Engineer: The target is a DUF5348 domain-containing protein from Bacillaceae.

Target sequence: MEYGYMIWSPFDEQWVVRVDQDTHVMQFSMPFDLRIHGHFYEVNLWKDSVWHVFLGGVRFNLSCSEVYRIRLDESTLFFPDIPDENLPF

Starting minibinder: LREQLMRLIEALRSNDLDAEEFERAFREFMEEFIEWFKEYAKSEDDPRVVRRVLNKALEKMHRMFIDAMGDNEELKEIYRRIMREYVKRLQ

A model of the two together, with the target as the first chain:
Amino acid sequence: MEYGYMIWSPFDEQWVVRVDQDTHVMQFSMPFDLRIHGHFYEVNLWKDSVWHVFLGGVRFNLSCSEVYRIRLDESTLFFPDIPDENLPF
Amino acid sequence: LREQLMRLIEALRSNDLDAEEFERAFREFMEEFIEWFKEYAKSEDDPRVVRRVLNKALEKMHRMFIDAMGDNEELKEIYRRIMREYVKRLQ
Repeated sequence: MEYGYMIWSPFDEQWVVRVDQDTHVMQFSMPFDLRIHGHFYEVNLWKDSVWHVFLGGVRFNLSCSEVYRIRLDESTLFFPDIPDENLPF
Repeated sequence: LREQLMRLIEALRSNDLDAEEFERAFREFMEEFIEWFKEYAKSEDDPRVVRRVLNKALEKMHRMFIDAMGDNEELKEIYRRIMREYVKRLQ
């Protein structure tokens, strides 16, 4: 488990997580733990018109002006580049 | 799987599906996708590759579905609910 800060990157138009001295791009549907009021909640990253998560089934919209404390599995941070032709569609 | 996806997308763009028809067709597609993914995961030894393929596939279909539904908020809510159910199953 790695602890980090999830920050909106206006330049990349993406959420990123800073872990120690490294920055990683957050991915759609990626699981992580979001800290709210001292407690971590297991969530996934969603987007349609607004970036959001679900806290126990309740929609929680993410604010691009906020910095969120998160926790995630280190294995979710490092991905090989996969060509689109390897996808089933 | 690709053909099934493209038929569903075309039906959405043509406004050929009501809410019940969309839910049934989308669930059928997601069940086929999960079966494909289970077989793929058996063939690939690197769990980071498996996870990356899953995330890229989910992002690609998400963009296609959201685009295809346009301003149809009813179908989008059905899509979002079902997508969350399946993503939890894939965890």

Analyst: Every structure and binding effect here is a computed estimate, not a measurement.

Engineer: The first candidate has R52->S and A57->S. Binder R52 hydrogen-bonds to target Q27 and rests on its F79 and I82; binder A57 touches target F89. What happens to engagement?

Analyst: It probably strengthens, so both substitutions stay. S52 hydrogen-bonds to the target's P80 backbone and S57 adds contact with its P88, though binder K56 loses its bonds to target I82 and D84. A smaller residue at 52 may let the helix sit closer, but neither substitution is isolated.

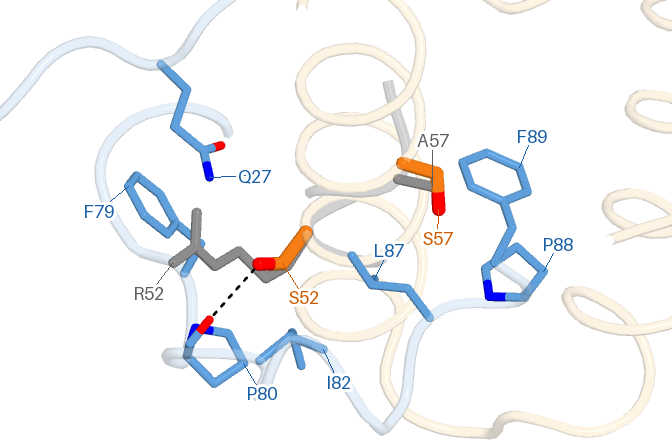
R52->S and A57->S near target F79, P80, P88 and F89, with old side chains gray, new ones orange and target residues blue. Dashes in these pictures mark polar contacts in a single prediction; only those that persist from model to model count as bonds in the text.

Engineer: Binder R2 lies against target F89. Does R2->M gain or lose affinity?

Analyst: It is predicted to lose a lot, with no reliable bound arrangement. Methionine is also long, so the missing positive charge may matter.

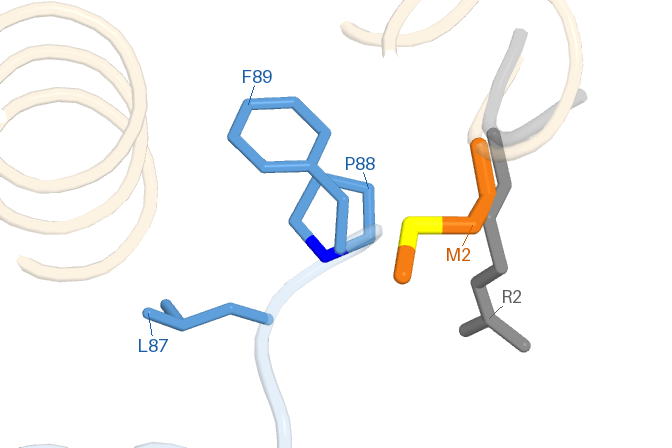
R2->M beside target L87, P88 and F89.

Engineer: Verdict on R2->A, R48->K and H62->T? Besides R2's contact, binder R48 grazes target F78, F79 and P80, while binder H62 touches target F28 and K47 and hydrogen-bonds to the latter's backbone.

Analyst: Strongly detrimental in the prediction, with no dependable placement. Position 2 again loses its charge, but any of the substitutions could contribute.

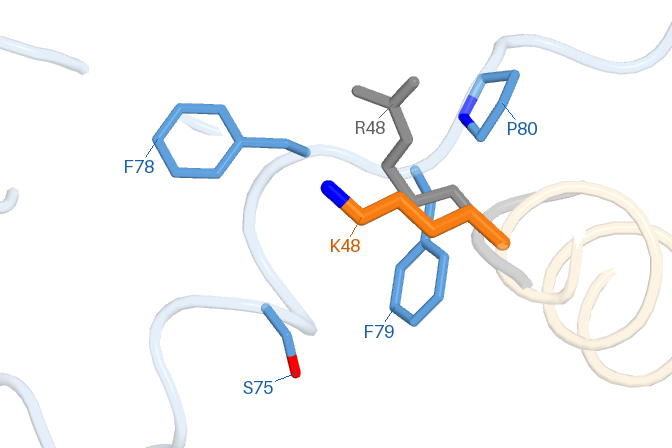
R48->K near target F78, F79 and P80.

Engineer: Does H62->S alone, at that same F28 and K47 site, improve recognition?

Analyst: No, predicted recognition worsens sharply, and the binder finds no convincing position. Histidine likely supplies both a ring for packing and a well-placed hydrogen bond, which serine is too short to reproduce.

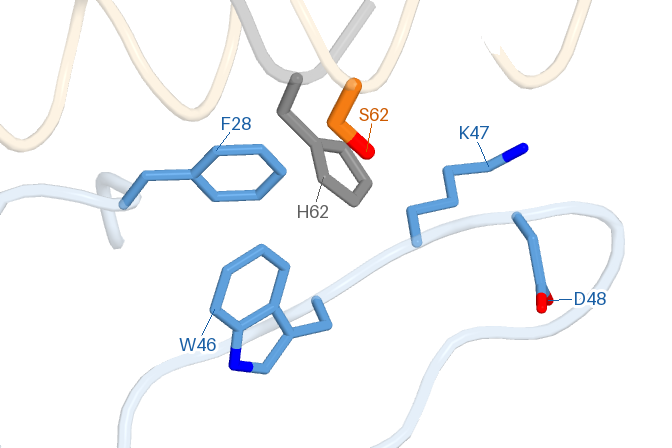
H62->S beside target F28, W46 and K47.

Engineer: What follows from L58->A, H62->I and R84->A? Binder L58 shares target F28 with H62, and binder R84 covers target W46 and F54.

Analyst: Probably much weaker engagement, with no trustworthy complex. The alanines may leave aromatic surface uncovered, and isoleucine's side chain cannot hydrogen-bond. Their effects can't be separated.

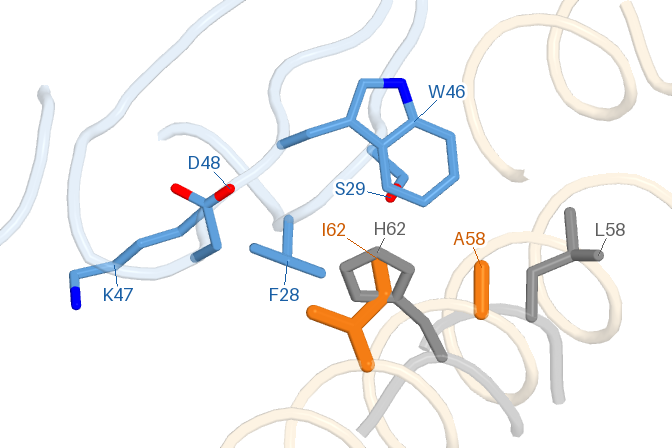
H62->I and L58->A near target F28, W46 and K47.

Engineer: Binder S57 sits against target P88 and F89. Does S57->D raise or lower affinity?

Analyst: Predicted affinity falls steeply, and the binder's placement becomes uncertain. Burying a carboxylate against that nonpolar tail is probably costly.

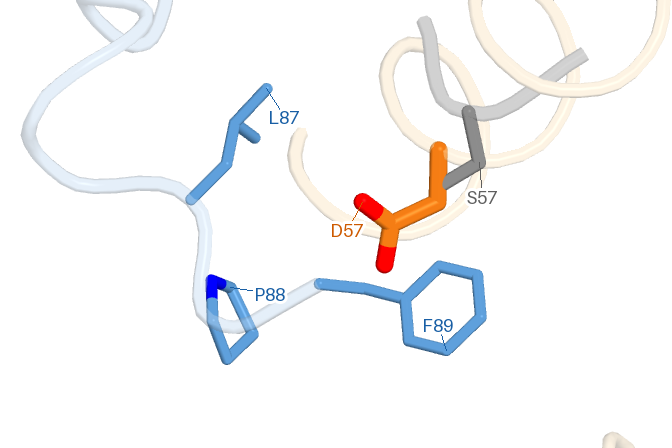
S57->D beside target L87, P88 and F89.

Engineer: Verdict on E20->S, V53->Y and R80->F? Binder E20 has no stable contact and V53 touches target I82. Binder R80 forms a salt bridge with target D48 but lies near the target's positive R59.

Analyst: Predicted to be beneficial, and all are kept. Y53 extends to target L87 and P88 and hydrogen-bonds to its N86 backbone. F80 nestles against target W46, H52 and F54, while S20 makes no lasting contact. Added aromatic packing and relief of repulsion plausibly outweigh the lost salt bridge, though the credit can't be divided.

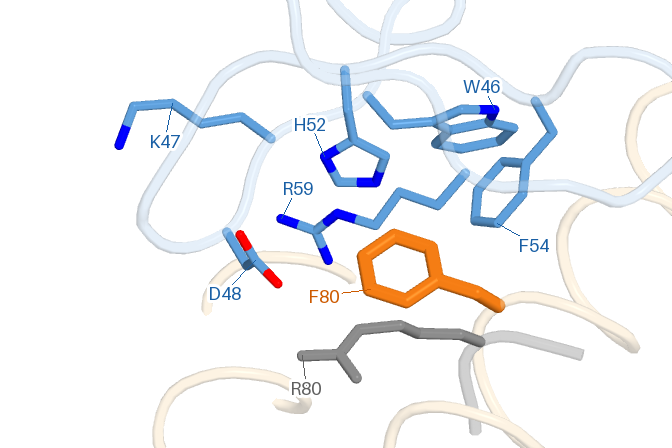
R80->F among target W46, D48, H52, F54 and R59.

Engineer: Binder R2 still touches target F89. Does R2->K improve recognition?

Analyst: No, predicted recognition is about unchanged, so arginine stays. Lysine keeps the F89 contact. Its tolerance, unlike methionine's on an earlier design, suggests that positive charge counts here.

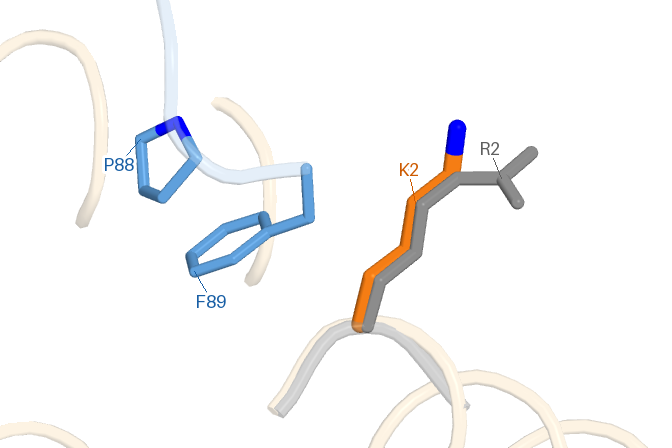
R2->K beside target P88 and F89.

Engineer: Binder R63 has no consistent target contact. What does R63->D do to engagement?

Analyst: It probably strengthens it, and this becomes the best design so far. Binder D63 and E59 both form salt bridges with target K47, and binder K76 pairs with target D48. Reversing the charge likely makes this face more welcoming to the target's lysine.

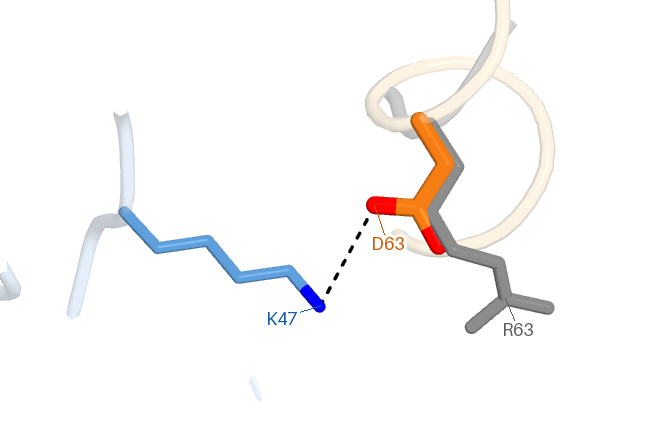
R63->D near target K47.

Engineer: Binder I66 rests on target D48. Is affinity higher or lower with I66->R?

Analyst: About the same in the prediction, so isoleucine remains. R66 hydrogen-bonds to the target's D48 backbone but brings positive charge near its K47; those effects may cancel.

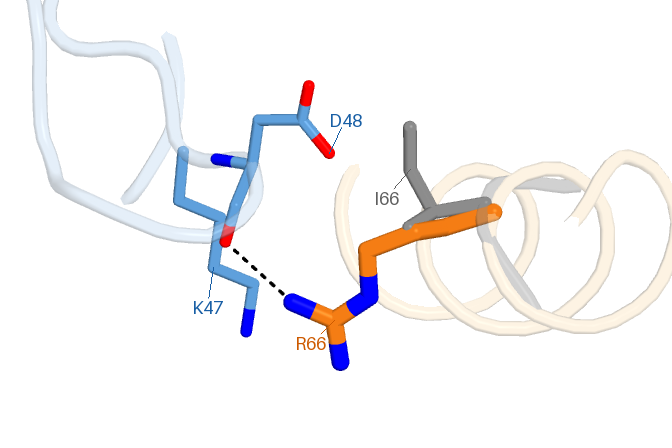
I66->R beside target K47 and D48.

Engineer: Verdict on L5->M, K60->E and V87->A? Binder L5 and K60 touch target F89, K60 also hydrogen-bonding to its backbone. Binder V87 touches target S29 and W46.

Analyst: Predicted to be neutral, and none is kept. M5 retains target F89 and A87 retains target W46. E60 lies along target L87 and F89 but approaches its negative D84. Preserved packing may explain the tolerance.

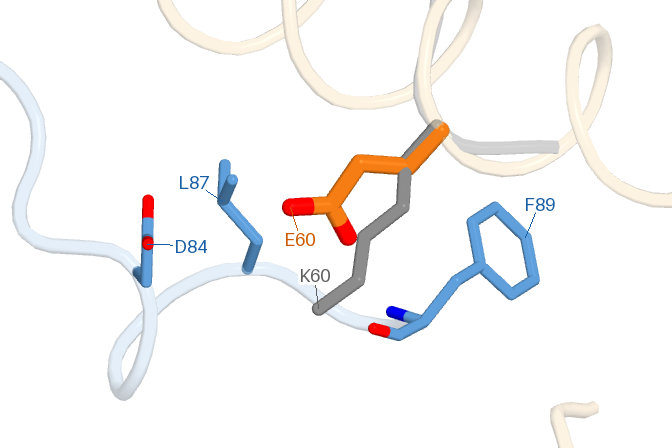
K60->E near target D84, L87 and F89.

Engineer: Do L1->A, H62->D and K76->V improve recognition? Binder L1 touches target F89, H62 holds target F28 and K47, and K76 pairs with target D48.

Analyst: No, predicted recognition is far worse, with no credible binding arrangement. Losing histidine is a suspect, given H62->S, but the other substitutions could also hurt.

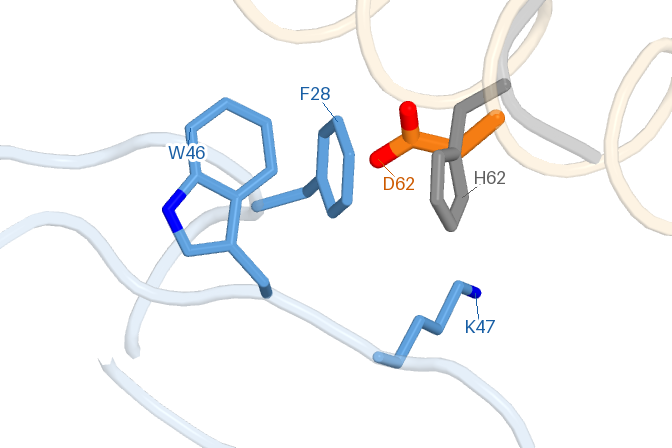
H62->D, overlaid on the earlier design's pose, near target F28, W46 and K47.

Engineer: Binder N15 is in a loop with no regular target contact. How does N15->G affect engagement?

Analyst: Probably stronger engagement, so it carries forward. G15 makes no steady contact either, and the interface doesn't explain the gain. Glycine might ease the loop's turn.

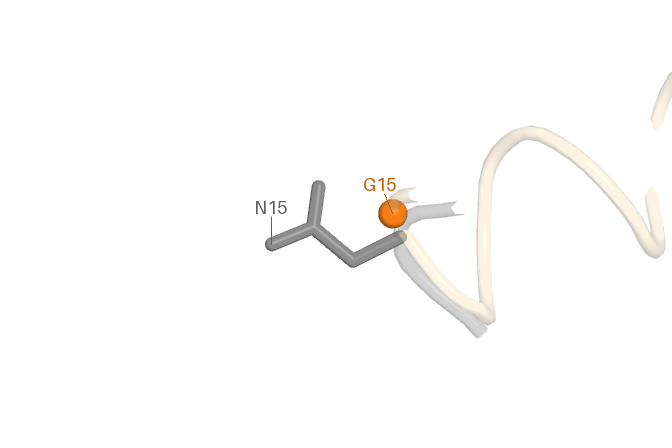
N15->G, with no target residue close enough to draw.

Engineer: Do L1->Y, S57->F and E59->V gain or lose affinity? Binder L1, S57 and E59 touch target F89, P88 and F28, respectively.

Analyst: A large loss is predicted. Those contacts persist and F57 adds target L87, but binder Y53 loses its hold on target N86 and L87. Phenylalanine may crowd the tyrosine, though no substitution is isolated.

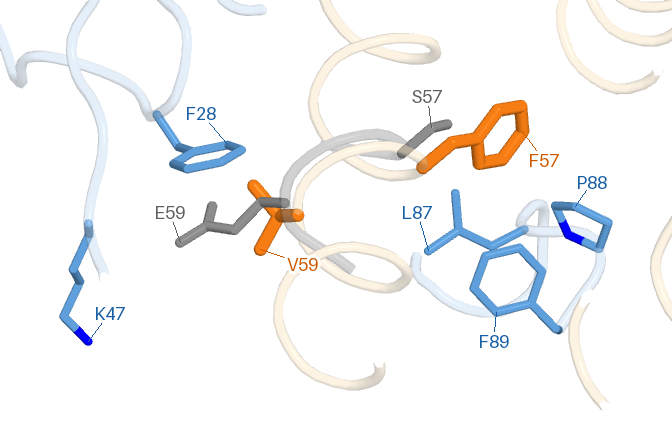
S57->F and E59->V near target F28, K47, L87 and P88.

Engineer: Verdict on N55->V and K60->M? Binder N55 hydrogen-bonds to target Q27 and S29. Binder K60 pairs with target D84, touches target F89 and hydrogen-bonds to its backbone.

Analyst: Strongly beneficial in the prediction, and both stay. V55 fits against target Q27 and F79, and M60 against target L87 and F89. Together they apparently trade polar bonds, for which water competes, for better nonpolar burial.

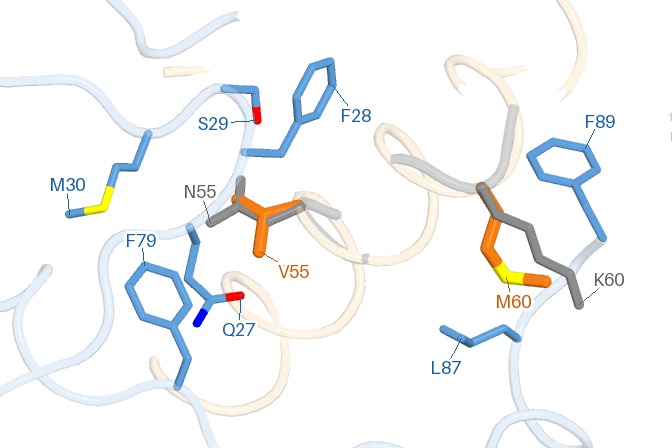
N55->V and K60->M near target Q27, F79, L87 and F89.

Engineer: Do R48->K and E59->Q improve recognition? Binder R48 touches target P80; binder E59 rests on target F28 and forms a salt bridge with its K47.

Analyst: No, predicted recognition drops greatly, so neither is kept. K48 retains P80 and Q59 retains F28, but target K47 loses its salt bridges to binder positions 59 and 63. That is a plausible cause, although R48->K may contribute.

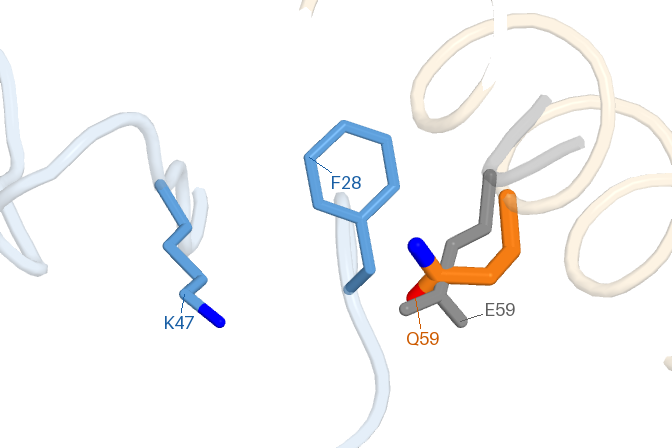
E59->Q beside target F28 and K47.

Engineer: Which design is best overall?

Analyst: The one carrying N15->G, E20->S, R52->S, V53->Y, N55->V, A57->S, K60->M, R63->D and R80->F. It is predicted to bind far better than the start, with a confidently modelled interface.

Final sequence: LREQLMRLIEALRSGDLDASEFERAFREFMEEFIEWFKEYAKSEDDPRVVRSYLVKSLEMMHDMFIDAMGDNEELKEIYFRIMREYVKRLQ

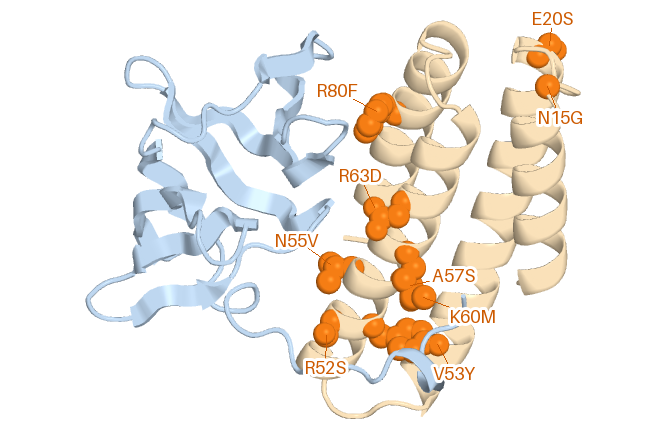
The final complex, with the target pale blue, the binder pale orange and side chains differing from the start as orange spheres.

Engineer: What does this target want from a binder?

Analyst: The predictions favor nonpolar cover for the target's L87, P88 and F89 tail, supplied by binder Y53 and M60 alongside L5, F33, W36 and M61. They favor binder S52 and V55 near target F79, and an aromatic at binder 80 against target W46 and F54, though these substitutions come only in combinations.

Around target F28 and K47, they favor histidine at binder 62 and acidic side chains at 63 and probably 59. Binder position 2 seems to need a positive charge, and 57 a small, uncharged residue. Avoid replacing H62, neutralizing positions 2 or 59, or putting an acidic or bulky residue at 57.